Researcher: The site on this target, a bacterial NIPSNAP family protein, features a helical tryptophan with arginines close by. The binder is a 91-residue minibinder.

Target sequence: MRTVEILQYTLRKGSGAAFHAIMQEISVPLHQSHGIDVVSFGNSLDDLDCYYLIRAFDSAKSMTAVLDAFYASADWRSGPREDIIGSIENCIKTVISLPSESVKGLRMQS

Starting binder: SSLHNYFAVFDERGRRYSVRARVEILRDPRGERVFDADMEIRRGGEVYRLRARYDDDMELLAASPVEAAPPRDVAREVIEKMRRQIEYMFG

This is the structural model for those sequences.
Amino acid sequence: MRTVEILQYTLRKGSGAAFHAIMQEISVPLHQSHGIDVVSFGNSLDDLDCYYLIRAFDSAKSMTAVLDAFYASADWRSGPREDIIGSIENCIKTVISLPSESVKGLRMQS
Amino acid sequence: SSLHNYFAVFDERGRRYSVRARVEILRDPRGERVFDADMEIRRGGEVYRLRARYDDDMELLAASPVEAAPPRDVAREVIEKMRRQIEYMFG
Repeated sequence: MRTVEILQYTLRKGSGAAFHAIMQEISVPLHQSHGIDVVSFGNSLDDLDCYYLIRAFDSAKSMTAVLDAFYASADWRSGPREDIIGSIENCIKTVISLPSESVKGLRMQS
Repeated sequence: SSLHNYFAVFDERGRRYSVRARVEILRDPRGERVFDADMEIRRGGEVYRLRARYDDDMELLAASPVEAAPPRDVAREVIEKMRRQIEYMFG
């Protein structure tokens, strides 16, 4: 079983393409360099200013520890933080438990 | 724009309080972002309400009870955990 966090963003109007570029080029690679499993991310197909992010962790305890370290890091705070936070107008967060095989099925294909 | 969050804190005796928070992202007159959290804190029949404001660095700008003040240890835990909950939503 994996702890799966599903984030749904409403972005500042007109910012969806630029936000995705930051996620793709900076934030997601930074997550990965800190050992955070980014399962899937992207703009909504019907609204570029609606965005999703799915992150997976080994447990709720692991999720807390990993996110604490990530958001305190200089790489985050002096990197994409301002651009990411500045673009998000609203966020809905859902945390669920899924089998590892279900997480595999959600994973982005490159 | 607003964020909704639900979490728990524990007082010094280990008693669990549930927190329901609504966070608004506002701009001050200088254009700086402010996260304004309005939090309802519950344990059994006890109900408290706390407002807190954070800047973009997640530093506390202000905190005050709205009606009934929660115990000091509970308020401290709520303020700190709310700070983390706001930041962890940004990827």

How do they meet?

Modeller: The binder's first strand lies against target Glu89, Asn90 and Cys91, while the end of its helix sits by target Tyr71, Trp76, Arg77 and Arg81. All structures and outcomes here come from computation, with nothing measured in an assay.

Researcher: What does p.Met58Trp do to the binder?

Modeller: Met58, in a loop, only grazes target Arg81. The change is predicted to destabilize the complex greatly, leaving no reliable pose from which to read contacts. The rigid indole may be too bulky for this loop.

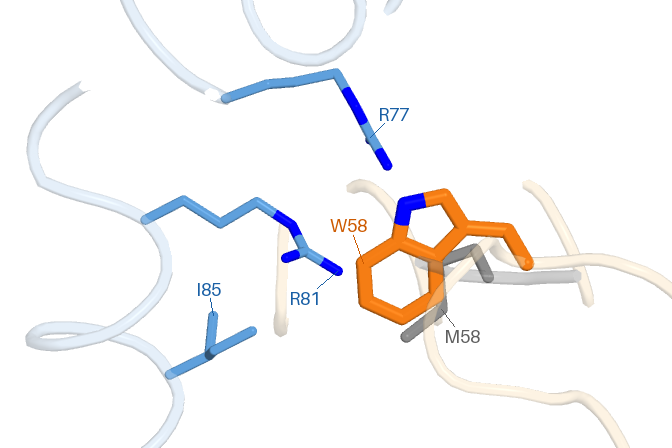
The p.Met58Trp change, with the old side chain gray, the new one orange, and target Arg77, Arg81 and Ile85 blue. Throughout, dashed lines are the polar contacts of just the one model drawn; some don't hold up in repeat predictions, and the text doesn't count them.

Researcher: And p.Glu87Lys, in the binder's helix?

Modeller: Glu87 rests against target Tyr71, hydrogen-bonds to Trp76 and forms salt bridges with Arg77 and Arg81. The mutant is a far poorer predicted binder. Its placement is uncertain, but a positive charge facing those arginines would plausibly turn attraction into repulsion.

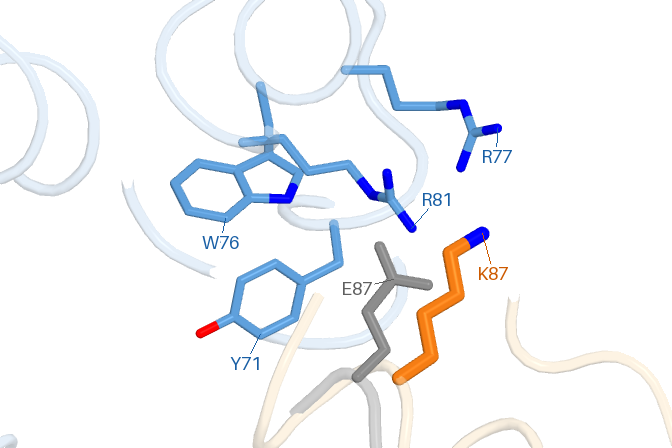
The p.Glu87Lys change beside target Tyr71, Trp76, Arg77 and Arg81.

Researcher: What about its neighbour, with p.Tyr88Arg?

Modeller: Binder Tyr88 lies against target Leu67, Asp68 and Tyr71 and hydrogen-bonds to Asp68, while its backbone bonds to Arg55 and Tyr71. The modelled interaction gets much weaker. No dependable pose emerges; a long cation may be unwelcome near target Arg55 and Lys93.

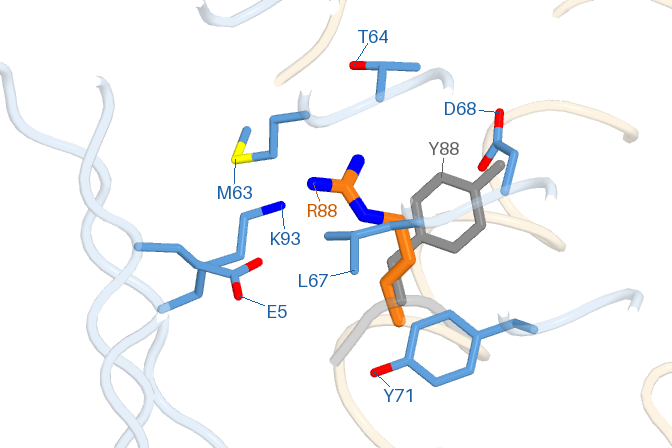
The p.Tyr88Arg change among target Leu67, Asp68, Tyr71 and Lys93.

Researcher: How does p.Met89Leu fare?

Modeller: Met89 ends the binder's helix, touching target Cys91 and Lys93, with a backbone hydrogen bond to Tyr9. Leucine is predicted to be strongly deleterious. The binder cannot be placed with confidence, perhaps because a branched side chain fits poorly where flexible methionine can adapt.

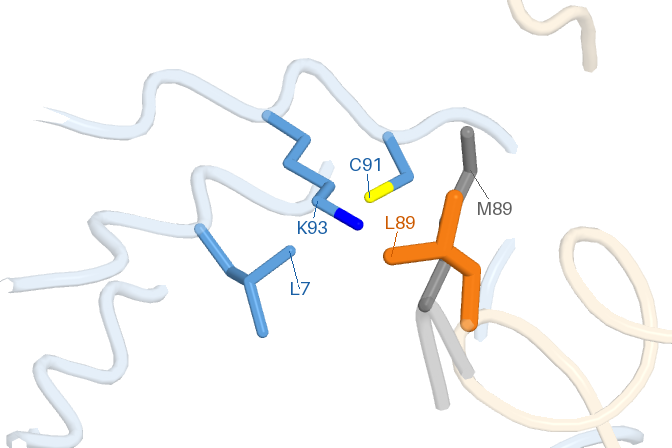
The p.Met89Leu mutant laid onto the earlier pose, with target Leu7, Cys91 and Lys93.

Researcher: What happens with p.Glu87Tyr?

Modeller: This removes the binder carboxylate that pairs with target Trp76, Arg77 and Arg81. The mutant is predicted to bind more weakly. Its contacts are unresolved, though a neutral ring presumably cannot replace the charge pairing.

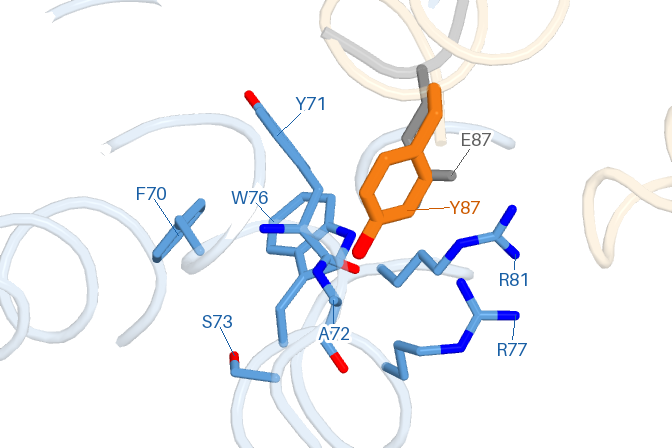
The p.Glu87Tyr mutant overlaid on the earlier pose, near target Tyr71, Trp76, Arg77 and Arg81.

Researcher: And p.Glu87Arg?

Modeller: The same glutamate, facing the target's arginines, is replaced. This is predicted to destabilize the complex severely. There is no trustworthy pose, and as with lysine, charge reversal is a likely contributor.

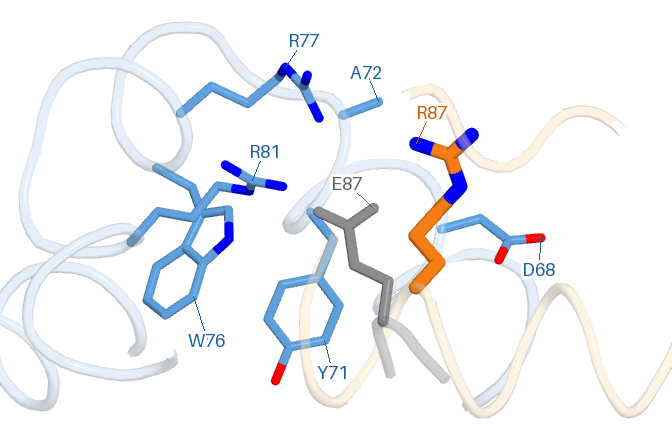
The p.Glu87Arg change with target Tyr71, Trp76, Arg77 and Arg81.

Researcher: What does p.Tyr88Ile give?

Modeller: It exchanges the binder ring lying on target Leu67, Asp68 and Tyr71 for a branched hydrocarbon. The result is a poorer predicted binder with no settled placement. Hydrophobicity alone seems insufficient at this partly charged patch.

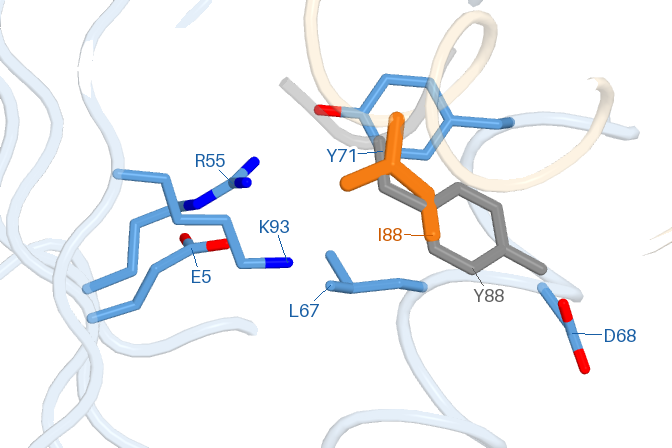
The p.Tyr88Ile mutant laid onto the earlier pose, with target Arg55, Leu67, Asp68 and Tyr71.

Researcher: At the binder's amino terminus, what about p.Ser1Gln?

Modeller: Ser1 hydrogen-bonds to the backbone of target Glu89. With glutamine, the modelled interaction gets weaker. The pose is uncertain, but a longer side chain might hinder the approach to the target's strand.

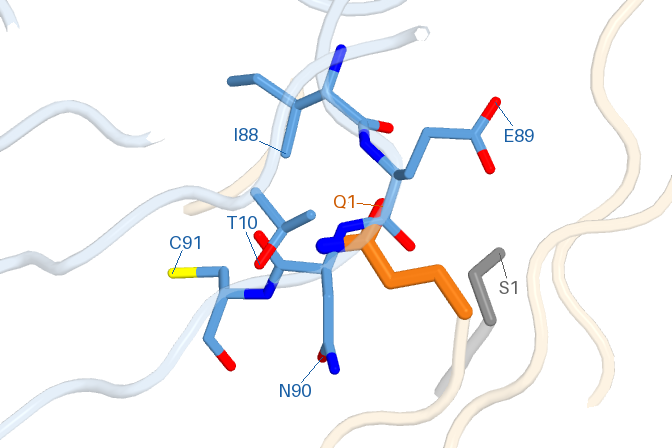
The p.Ser1Gln mutant overlaid on the earlier pose, beside target Glu89, Asn90 and Cys91.

Researcher: And p.Tyr88Phe?

Modeller: The binder keeps its ring and drops the hydroxyl that bonds to target Asp68. This mutant is predicted to bind far more weakly, with no reliable pose. Together with isoleucine, it suggests that a purely nonpolar side chain suits this spot poorly, without showing that this particular bond is essential.

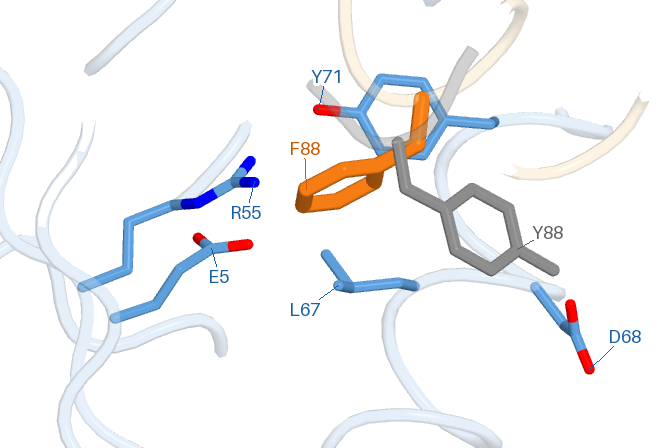
The p.Tyr88Phe mutant laid onto the earlier pose, near target Arg55, Leu67, Asp68 and Tyr71.

Researcher: How about p.Glu87Val?

Modeller: Binder Glu87 reaches past target Tyr71 to Trp76 and the arginines. Valine is predicted to be highly deleterious, and its contacts cannot be assigned. Since it adds no positive charge, losing glutamate's reach and polar contacts appears costly in itself. The starting binder remains the best design so far.

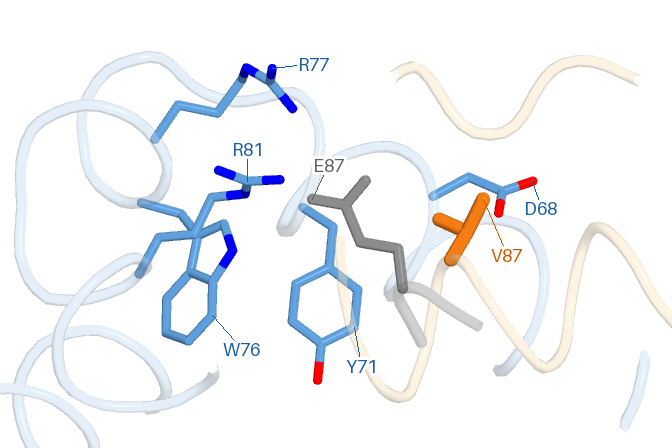
The p.Glu87Val change facing target Tyr71, Trp76, Arg77 and Arg81.

Researcher: What does p.Ser1Gly do?

Modeller: It removes the binder hydroxyl that bonds to the backbone of target Glu89. The change is predicted to stabilize the complex and is carried forward. Gly1 only brushes target Glu89 and Asn90, but new backbone-to-backbone hydrogen bonds join binder Ser2 to target Glu89 and binder His4 to target Cys91. A small, flexible terminus probably lets the strands pair more fully, which also fits the glutamine result. Elsewhere, binder Arg33 loses its bond to the backbone of target Ile85 and comes near Arg81.

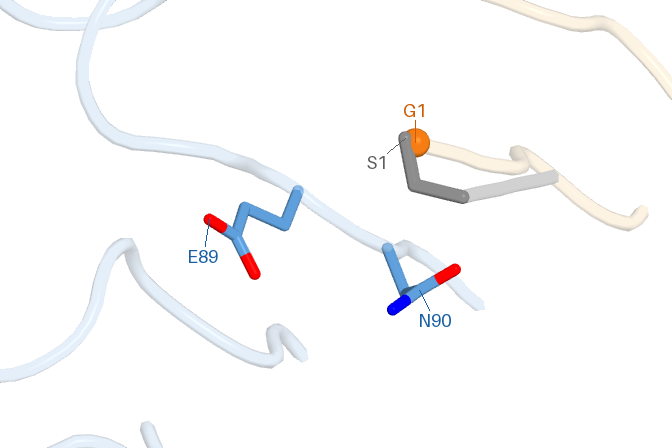
The p.Ser1Gly change beside target Glu89 and Asn90.

Researcher: On that background, what about p.Arg33Trp?

Modeller: Arg33, on the binder's third strand, forms a salt bridge with target Glu82 and touches Ile85, but sits close to the like charge of Arg81. The mutant is a far better predicted binder and becomes the best design so far.

Trp33 hydrogen-bonds to target Glu82 and covers Glu82, Ile85 and Gly86. The indole likely relieves repulsion while filling the open helical surface that a glycine leaves. Binder Ile25 also gains contact with target Ile88, which binder Phe90 releases as its backbone bond moves from target Tyr71 to Tyr9. Binder Glu87 loses its salt bridge to target Arg81.

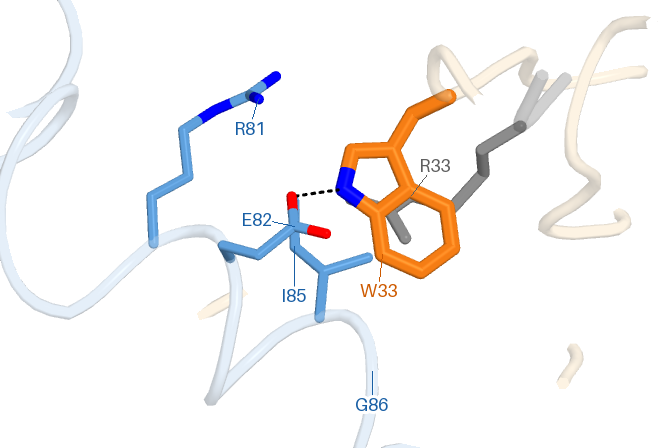
The p.Arg33Trp change with target Arg81, Glu82, Ile85 and Gly86.

Researcher: And p.Ser2Thr?

Modeller: Binder Ser2 pairs through its backbone with target Glu89 and Cys91 and hydrogen-bonds to Asn90. The change is predicted to be neutral, so serine stays. Threonine keeps the pairing without the Asn90 bond, suggesting that the backbone matters most here. Meanwhile, binder Met89 gains contact with target Ile92, and binder Phe90 loses its bond to target Tyr9.

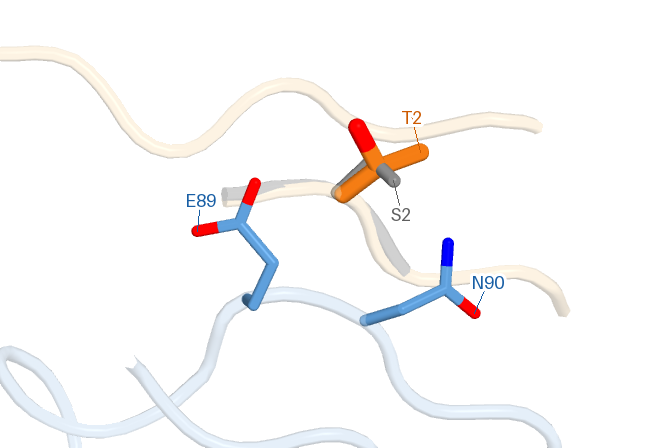
The p.Ser2Thr change next to target Glu89 and Asn90.

Researcher: What happens with p.Met89Ser?

Modeller: In the best design so far, Met89 nestles against target Leu7, Cys91 and Lys93, its backbone bonded to Tyr9. The mutant is predicted to bind more tightly, and the change is kept. Ser89 retains only the backbone bond. Binder Arg84 gains contact with target Thr64, while binder Phe90 loses its bond to target Tyr9. These contacts do not clearly explain the gain; a small side chain may let the helix end settle more comfortably.

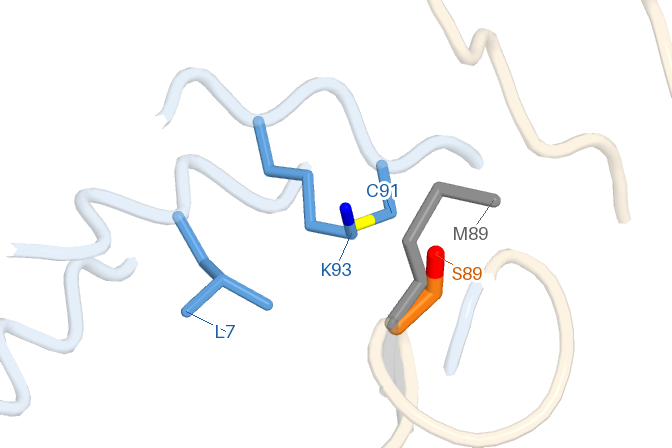
The p.Met89Ser change near target Leu7, Cys91 and Lys93.

Researcher: How does p.Tyr88Asp compare with that design?

Modeller: Binder Tyr88 now lies on target Leu67 and Tyr71 and hydrogen-bonds to Asp68 and the Thr64 backbone, with its own backbone bonded to Arg55. The modelled interaction is about as strong with aspartate, and tyrosine stays.

Asp88 keeps the target Arg55 bond and Leu67 contact, though it approaches negatively charged Glu5. Binder Glu87 gains a backbone bond to target Tyr71, and binder Gly91 loses its bond to target Ser27. The ring thus seems dispensable here. Aspartate's polarity may suit the patch, or the intervening changes may make the position more tolerant.

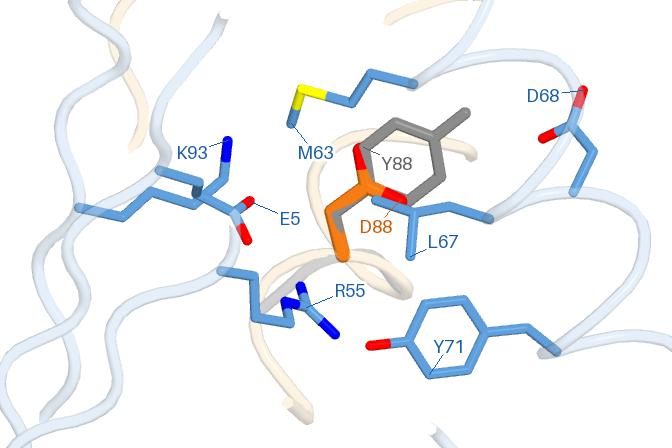
The p.Tyr88Asp change among target Glu5, Arg55, Leu67, Asp68 and Tyr71.

Researcher: And p.Ser89Ile?

Modeller: Binder Ser89 contributes just its backbone bond to target Tyr9. Isoleucine is predicted to destabilize the complex greatly. It keeps that bond and touches target Leu7 and Cys91, and binder Tyr88 gains packing against target Asp68. However, binder His4 loses its bond to target Asn90, and binder Ile25 loses contact with target Ile85. As with leucine, branched bulk may shift the binder at the expense of contacts elsewhere.

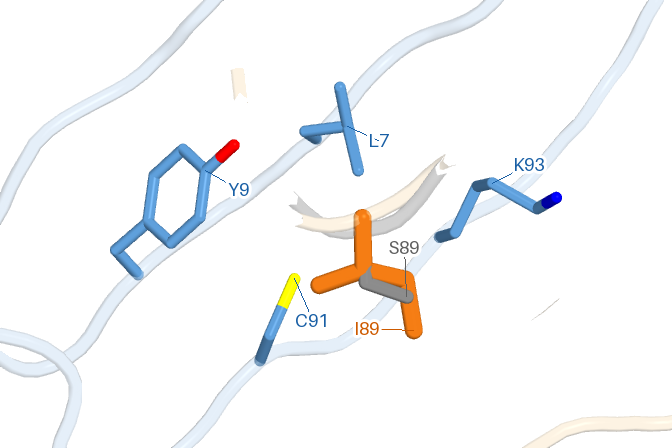
The p.Ser89Ile change with target Leu7, Tyr9, Cys91 and Lys93.

Researcher: Which design ranks highest overall?

Modeller: The one combining p.Ser1Gly, p.Arg33Trp and p.Met89Ser, which has a confidently modelled interface and is predicted to bind far more tightly than the start.

Its sequence is: GSLHNYFAVFDERGRRYSVRARVEILRDPRGEWVFDADMEIRRGGEVYRLRARYDDDMELLAASPVEAAPPRDVAREVIEKMRRQIEYSFG

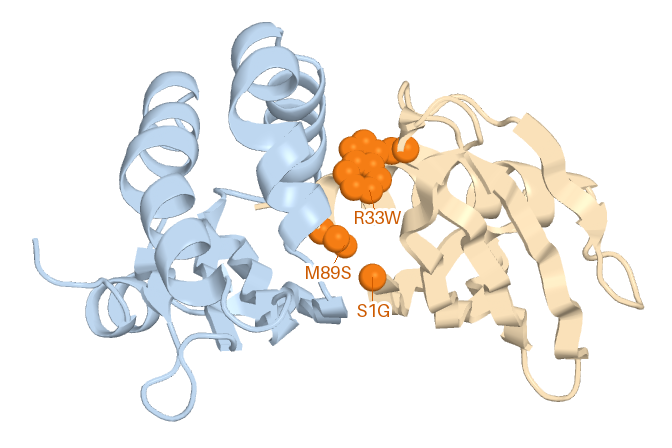
The whole final complex, with the target pale blue, the binder pale orange, and side chains that differ from the start as orange spheres.

Researcher: So what does this target want from a binder?

Modeller: The predictions favor backbone pairing from binder positions 2 and 4 to target Glu89 and Cys91, with glycine at position 1 and serine or threonine at 2. They favor tryptophan at binder position 33 over target Glu82, Ile85 and Gly86, with binder Ile25, Phe35 and Phe90 adding hydrophobic contact around that isoleucine.

In the binder's helix, they favor glutamate at 87 near the target's arginines, although the final model shows it only resting against target Tyr71. Binder position 88 suits tyrosine, with aspartate tolerated in the final background, and 89 suits a small serine, as the surrounding backbone bonds to target Tyr9, Ser27, Arg55 and Tyr71. They disfavor giving the binder glutamine at 1, tryptophan at 58, positive or neutral replacements at 87, arginine or purely nonpolar side chains at 88, and branched hydrophobic ones at 89.